# Fitting an antibody to a bacterial cupin

The surface this antibody Fv covers on its target, a bacterial cupin type-2 domain-containing protein, is a patch of strands bordered by loops, where aromatic rings and prolines lie among charged side chains.

Target: MQFSCQEVNHCMIHFNDSERPFKEGDCGPKYLGSDSHSEWGVLVLKPGQGSRLYGRHFHKVVAETFYILEGSVHFWIEGKEFEGRVGDIVTVEPHEKHWLENRGDGDFRAVFIKVPFDPTDRHPF

Starting design: VH: EVQLVESGGGLVQPGGSLRLSCAASGFSIYDEYMHWVRQAPGKGLEWVAATQPSSVFKTYADSVKGRFTISADTSKNTAYLQMNSLRAEDTAVYYCARFEHPDDGLRYYWGQGTLVTVSS VL: DIQMTQSPSSLSASVGDRVTITCRASQSIKYSVAWYQQKPGKAPKLLIYSADTLASGVPSRFSGSRSGTDFTLTISSLQPEDFATYYCQQNFFPQTFGQGTKVEIK

This is the structural model for those sequences.
């Protein structure tokens, strides 16, 4: 008998994110991976986007980390404001209200990582 | 209007196989978490499996691991549950369900269920 | 796996009564709990998510609360349409339901 990774439901995954479409258009969050512990993907915001697409929200359980790969973005987190740039890591803790807005001239791109995994844990304000 | 319609239930012998379908309309399943939940006659709810097609995420209850496979075909907007090595204790109504992402509020949608009966 | 221990398994109550149903998680899940109502022959209906947030279209007599790993569904004044079975569910994977609480007319 041969065991396969599919038979035990534990297969390695390899793809380029460009192979997966955004839900609509060519921007916004693109969810690329999850498991029992975490959820992750990429966020793309075009100039002027943010509060319309990503929305103002907080989590009750999930910490969300952004790792910025391209461009810049304005962060608002519990009244503190700052500009994120390439290489920055920003972690938003549970209960921290936040929103992002691309105020630059080019696309913003970041990895987002959510831990622990609760995909229903999003609350608008 | 959001709808989830399950199909593929029926009578099957122990050790047999069956494939359930969950056809979705009114939304794309592409980045949604699609779930199967079952309920044996006169019993409580039991979560079975979930998938998110965009991330190729799949997870299973221990009771079905190795026997059931969840999958999706986004071109048909349909989730599937392949059930192999069926046992009498797999007899249940199987519901398809989804959790809406929070951009427009959480609205959990459930199908009406499809009956699977495993008996000799 | 996270177990949800729901109690009671059944209760009898009259219209107008305050009803309380509890679930205990086997480990910390913070707010990752939902509550469902199910009537015979019907699919479950979401009442509460994130432990204490009322779902859209659900009457305000329903509420949820959390104390550590203990979660409570409260119906402040039971109505005739509230006689049903109630389930808690933890939202981490693999997800698990409580065993259910049947609320019956006294």
């Amino acid at each position: 008998m041969q065991f396969s990774c599919q038979e035990v439901n534990h297969c390695m995954i390899h793809f380029n994110d460009s192979e997966r479409p955004f839900k609509e258009g060519d921007c916004g969050p693109k969810y690329l991976g999850s498991d029992s512990h975490s959820e992750w993907g990429v966020l793309v915001l075009k100039p002027g986007q943010g509060s319309r697409l990503y929305g103002r929200h907080f989590h009750k359980v999930v910490a969300e980390t952004f790792y910025i790969l391209e461009g810049s973005v304005h962060f608002w987190i519990e009244g503190k404001e700052f500009e994120g740039r390439v290489g920055d890591i920003v972690t938003v803790e549970p209960h921290e209200k936040h929103w992002l807005e691309n105020r630059g001239d080019g696309d913003f791109r970041a990895v987002f990582i959510k831990v622990p995994f609760d995909p229903t844990d999003r609350h608008p304000f | 209007e959001v709808q989830l319609v399950e199909s593929g239930g029926g009578l099957v012998q122990p050790g047999g196989s069956l494939r359930l379908s969950c056809a979705a309309s009114g939304f794309s399943i592409y980045d949604e978490y699609m779930h199967w939940v079952r309920q044996a006659p006169g019993k409580g709810l039991e979560w079975v499996a979930a998938t998110q097609p965009s991330s190729v995420f799949k997870t299973y209850a221990d009771s079905v691991k190795g026997r059931f496979t969840i999958s999706a075909d986004t071109s048909k907007n349909t989730a599937y549950l392949q059930m192999n090595s069926l046992r009498a204790e797999d007899t249940a109504v199987y519901y398809c369900a989804r959790f809406e992402h929070p951009d427009d509020g959480l609205r959990y949608y459930w199908g009406q269920g499809t009956l699977v009966t495993v008996s000799s | 796996d996270i177990q949800m221990t729901q109690s009671p398994s059944s209760l009898s109550a009259s219209v107008g009564d305050r009803v309380t149903i509890t679930c205990r998680a086997s480990q910390s899940i913070k707010y990752s709990v939902a509550w469902y109502q199910q009537k015979p022959g019907k699919a479950p209906k979401l009442l509460i998510y994130s432990a204490d947030t009322l779902a859209s279209g659900v009457p305000s007599r329903f509420s949820g609360s959390r104390s550590g790993t203990d979660f409570t569904l409260t119906i402040s004044s039971l109505q005739p349409e509230d006689f049903a079975t109630y389930y808690c569910q933890q939202n981490f994977f693999p997800q698990t339901f409580g065993q259910g609480t049947k609320v019956e007319i006294k």

All structures and binding effects here come from computation, not measurement. H: and L: mark the binder's heavy and light chains, unprefixed residues belong to the target, and numbering is sequential along each chain. Each mutant is made from, and compared with, the incumbent, the best design so far.

## 1. H:D31F/L:T53D

What happens with phenylalanine in CDR-H1 and aspartate in CDR-L2?

The pair is expected to hurt, so the starting design stays. Originally, H:Asp31 forms a salt bridge with Lys23, and L:Thr53 hydrogen-bonds to Lys60. Both lysine contacts are at stake, but the mutant cannot be placed reliably, leaving the cause unresolved.

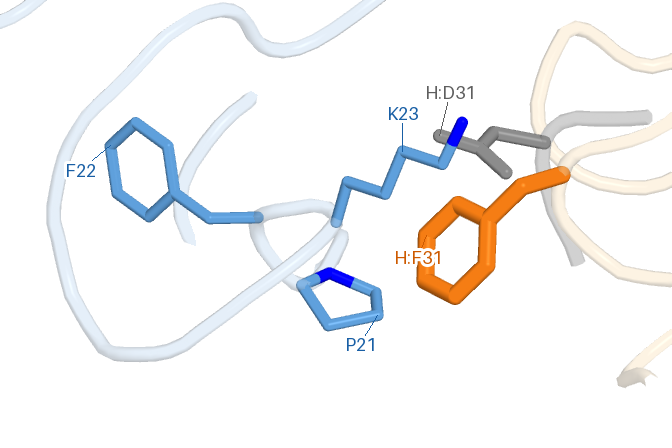
H:D31F beside Pro21, Phe22 and Lys23, with the old side chain gray, the new one orange and target residues blue. Each close-up shows one of several predicted models, with close polar atoms joined by dashes; the text counts only contacts that most of the models share.

## 2. H:Q52R/H:V56G

How does CDR-H2 respond to an arginine and a glycine?

Together they are predicted to diminish binding sharply and are dropped. H:Gln52 only grazes Tyr31 and Ser34, while H:Val56 rests against Ile13. Arginine adds bulk and charge, and glycine removes a side chain, but without a dependable structure the large loss is unexplained.

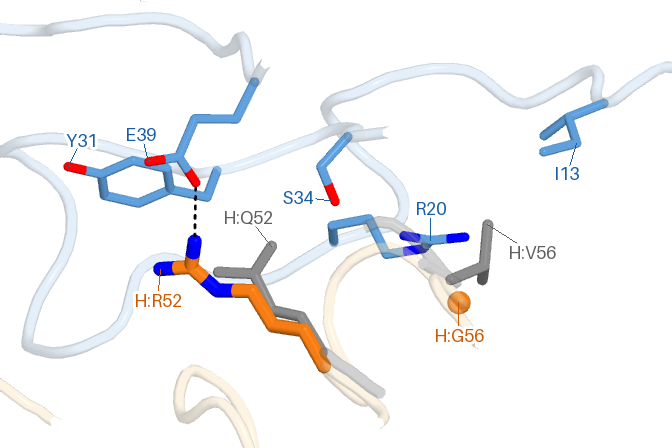
H:Q52R/H:V56G with Ile13, Tyr31, Ser34 and Glu39.

## 3. H:S55R/H:F57T

What if one CDR-H2 side chain grows while another shrinks?

This mutant is expected to hurt badly, and the incumbent stands. H:Ser55 fits against Leu32 and Gly33, and H:Phe57 covers Ser34, Asp35 and Phe117. The new contacts are uncertain, but arginine may crowd the strand, and threonine may be too short to reach Phe117.

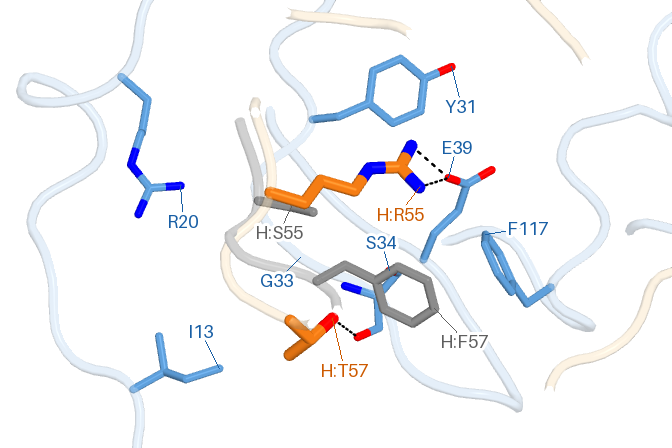
H:S55R/H:F57T with Tyr31, Gly33, Ser34 and Phe117.

## 4. L:Y49L/L:N91A

What follows from leucine in the light framework and alanine in CDR-L3?

The edits are predicted to diminish binding greatly, so neither is kept. L:Tyr49 leans on His123, and L:Asn91 brushes Phe117, Asp118 and Thr120. Smaller, nonpolar replacements may support this target loop poorly, though no trustworthy pose is available to check.

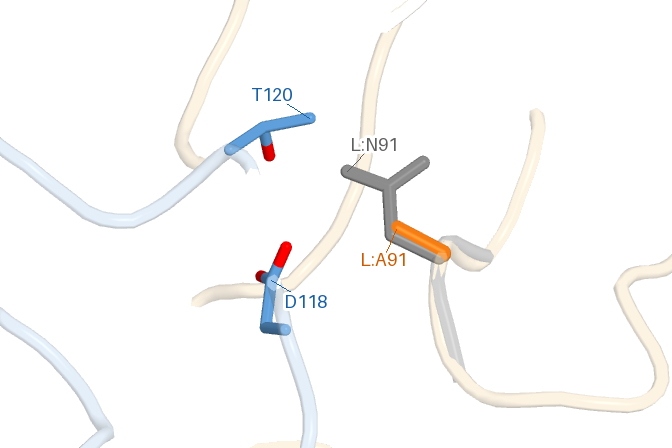
L:N91A laid onto the earlier design's pose, near Asp118 and Thr120.

## 5. H:D31F/H:H101F

How do phenylalanines fare in CDR-H1 and CDR-H3?

They are predicted to boost binding greatly, making this mutant the incumbent. H:Phe31 trades the Lys23 salt bridge for packing across Pro21, Phe22 and Lys23. Where H:His101 meets Tyr31, H:Phe101 instead lies against Thr120 and Arg122.

Nonpolar rings plausibly suit these loops, since even lysine and arginine offer hydrocarbon stems, but neither edit can be credited alone. Elsewhere, L:Tyr31 gains His95, while H:Pro102 leaves Arg122 and hydrogen bonds to the Pro21 and Tyr31 backbones disappear.

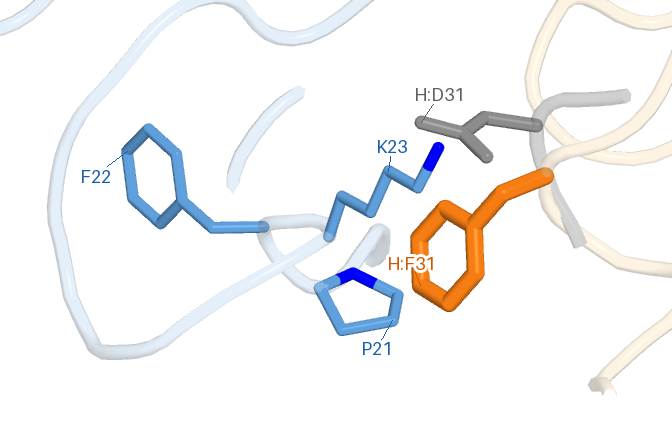
H:D31F with Pro21, Phe22 and Lys23.

## 6. H:Q52R/L:F93Y

What does arginine in CDR-H2 do alongside tyrosine in CDR-L3?

This combination is expected to help, and both edits carry forward. H:Arg52 turns glutamine's glancing contact with Tyr31 into packing and adds a salt bridge to Glu39. L:Tyr93 keeps Ser36 and Phe117 but loses Pro119, and H:Ser55 leaves Leu32. A long cation seems suited to a site both aromatic and acidic, although mutant 2 suggests that context matters.

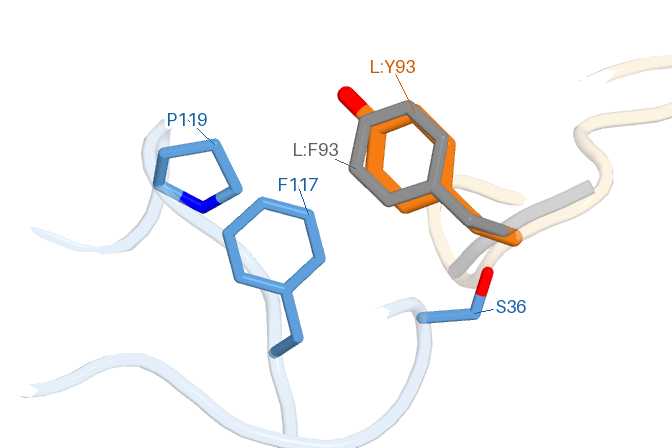
L:F93Y with Ser36, Phe117 and Pro119.

## 7. H:R52K/H:S54A

What comes of two conservative CDR-H2 swaps?

Predicted binding is about the same, and the incumbent remains. H:Lys52 retains Tyr31 but lacks the Glu39 bridge. H:Ala54 loses the hydrogen bond that serine's backbone makes with Arg20, while H:Val56 gains Phe15. Either those polar links contribute little or the new packing compensates.

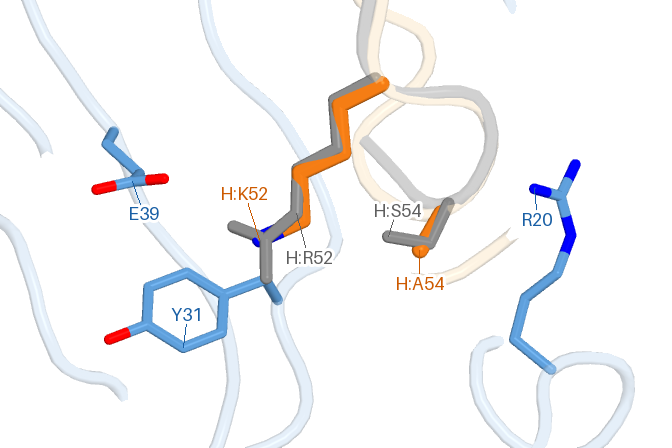
H:R52K/H:S54A with Arg20, Tyr31 and Glu39.

## 8. H:F57L

How does leucine compare with this CDR-H2 ring?

It is expected to make little difference and is not adopted. H:Leu57 keeps Ser34 and Phe117 but gives up Asp35, suggesting that an aliphatic side chain supplies enough packing. Nearby, H:Ser55 gains Tyr31, and H:Ser54 loses its bond to Arg20.

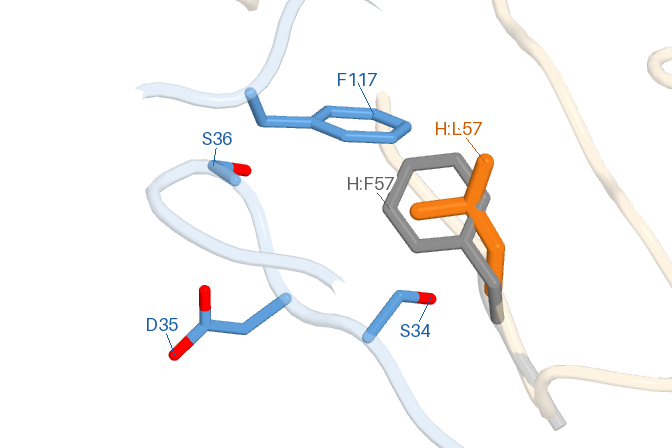
H:F57L with Ser34, Asp35, Ser36 and Phe117.

## 9. H:F31M/L:Y93S

What if rings in CDR-H1 and CDR-L3 become methionine and serine?

The change is predicted to diminish binding and is set aside. H:Met31 holds Phe22 and Lys23 but exchanges Pro21 for Lys30. L:Ser93 still touches Ser36 and Phe117, yet H:Phe57 loses Phe117 and L:Tyr31 loses His95. Hydrogen bonds form elsewhere, to Ser34 and the Pro21 and Tyr31 backbones, but apparently cannot replace the ring packing.

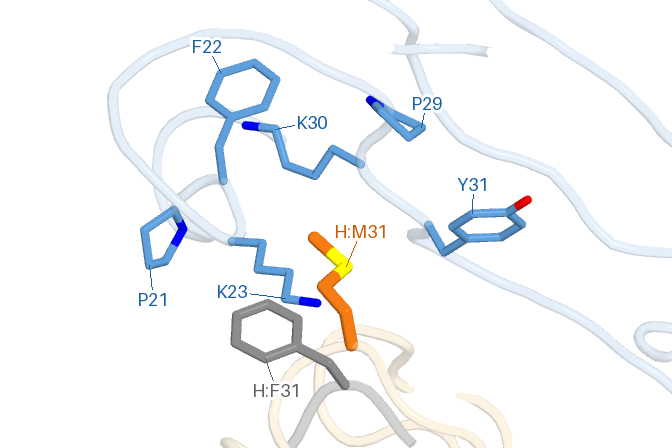
H:F31M with Pro21, Phe22, Lys23 and Lys30.

## 10. H:P102L

What is the effect of leucine replacing proline in CDR-H3?

The edit is expected to help and joins the incumbent. Neither residue touches the target consistently, so direct contacts do not explain the gain. Removing proline's backbone constraint may let the interface settle differently, and L:Tyr31 does pick up Val61.

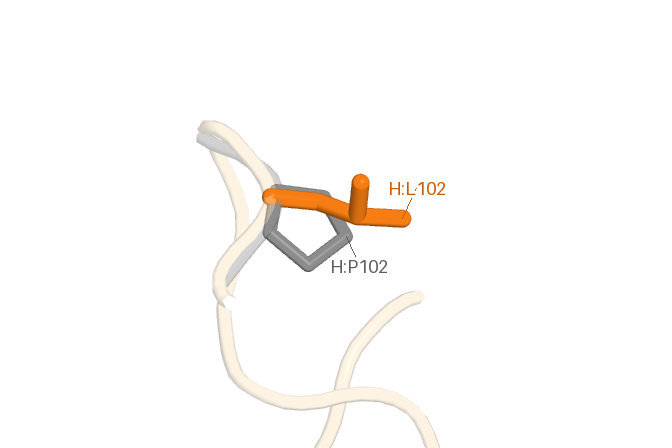
H:P102L, with no target residue close enough to draw.

## 11. H:V56G/H:F57L

What results from trimming adjacent CDR-H2 side chains?

Binding is predicted to stay roughly level, leaving the incumbent in place. H:Gly56 gives up Ile13, and H:Leu57 again keeps Ser34 and Phe117 without Asp35. The Ile13 contact therefore looks dispensable here.

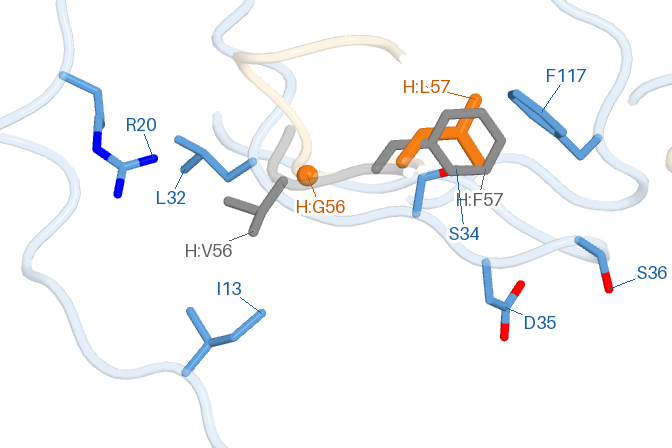
H:V56G/H:F57L with Ile13, Ser34, Asp35 and Phe117.

## 12. H:F57M

How does methionine serve at this CDR-H2 position?

It is expected neither to help nor to hurt appreciably, so phenylalanine stays. Like leucine, H:Met57 reaches Ser34 and Phe117 but loses Asp35. Hydrophobic bulk seems to matter more than aromaticity.

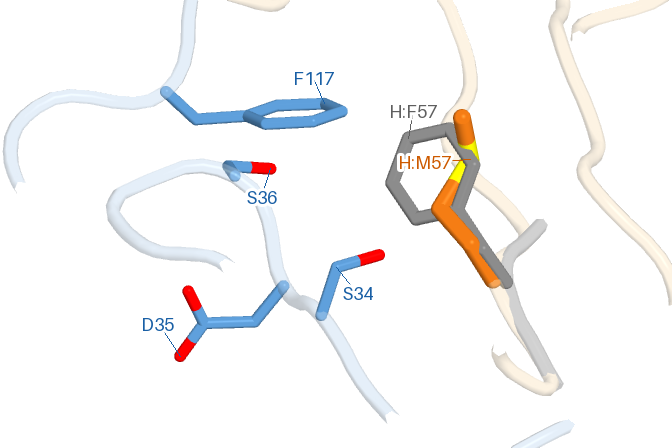
H:F57M with Ser34, Asp35, Ser36 and Phe117.

## 13. L:Y49H

What happens when the framework tyrosine becomes histidine?

Predicted binding hardly moves, and the incumbent is retained. Packing against His123 gives way to a hydrogen bond with the Thr120 backbone, apparently an even trade for the smaller polar ring.

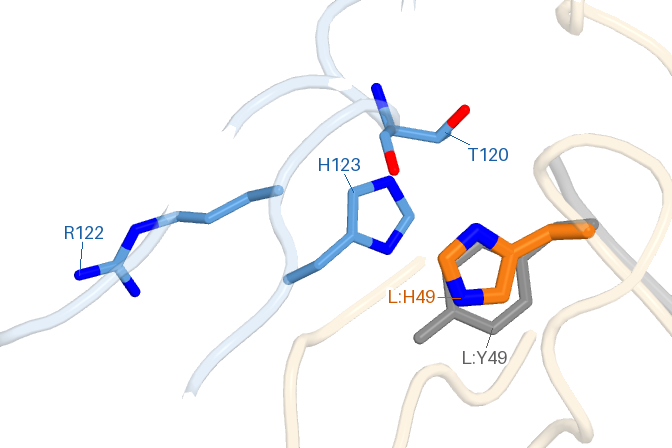
L:Y49H with Thr120, Arg122 and His123.

## 14. H:S55R/L:Y49T

How do arginine in CDR-H2 and threonine in the light framework combine?

They are predicted to diminish binding severely and are discarded. H:Ser55 nestles against Gly33 and shares a backbone-to-backbone hydrogen bond with Ser34, whereas H:Arg55 merely skims Tyr31. L:Thr49 loses hold of His123. The binder shifts, shedding the H:Arg52 bridge to Glu39, H:Val56's contact with Ile13 and L:Tyr31's with Val61. Crowding at the strand, the missing ring, or both may be responsible.

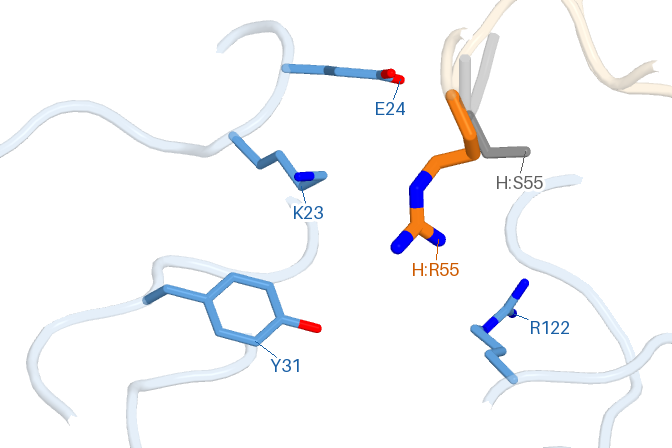
H:S55R near Lys23, Glu24, Tyr31 and Arg122, with the old binder laid onto the new pose.

## What this target wants

The best design is mutant 10, whose accumulated edits, H:D31F/H:Q52R/H:H101F/H:P102L/L:F93Y, are predicted to boost binding greatly over the start.

Final design: VH: EVQLVESGGGLVQPGGSLRLSCAASGFSIYFEYMHWVRQAPGKGLEWVAATRPSSVFKTYADSVKGRFTISADTSKNTAYLQMNSLRAEDTAVYYCARFEFLDDGLRYYWGQGTLVTVSS VL: DIQMTQSPSSLSASVGDRVTITCRASQSIKYSVAWYQQKPGKAPKLLIYSADTLASGVPSRFSGSRSGTDFTLTISSLQPEDFATYYCQQNFYPQTFGQGTKVEIK

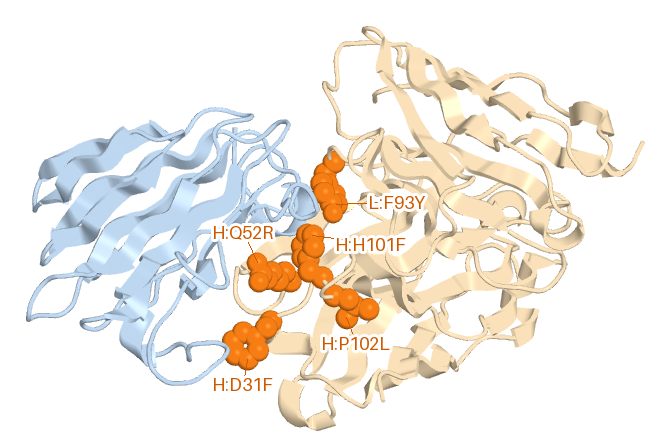
The final complex, with the target pale blue, the binder pale orange and side chains that differ from the start as orange spheres.

The predictions favor rings against the target's loops: H:Phe31 across Pro21 to Lys23, H:Phe101 on Thr120 and Arg122, and L:Tyr93 on Ser36 and Phe117. By the strands they favor arginine or lysine at H:52, a small serine at H:55, and a sizeable hydrophobe at H:57, whether phenylalanine, leucine or methionine. They prefer leucine to proline at H:102 and accept tyrosine or histidine at L:49.

Polar contacts complete the modelled interface, though none is tested alone: H:Glu32 with Lys23, H:Tyr33 with Glu39, L:Ser32 with Asp118, and L:Ser50, L:Asp52 and L:Thr53 with Lys60.

The predictions argue against arginine at H:55 and leucine or threonine at L:49, and more tentatively against threonine at H:57, aspartate at L:53, or removing the rings at H:31 and L:93 together. All these warnings come from paired edits, so individual blame remains uncertain.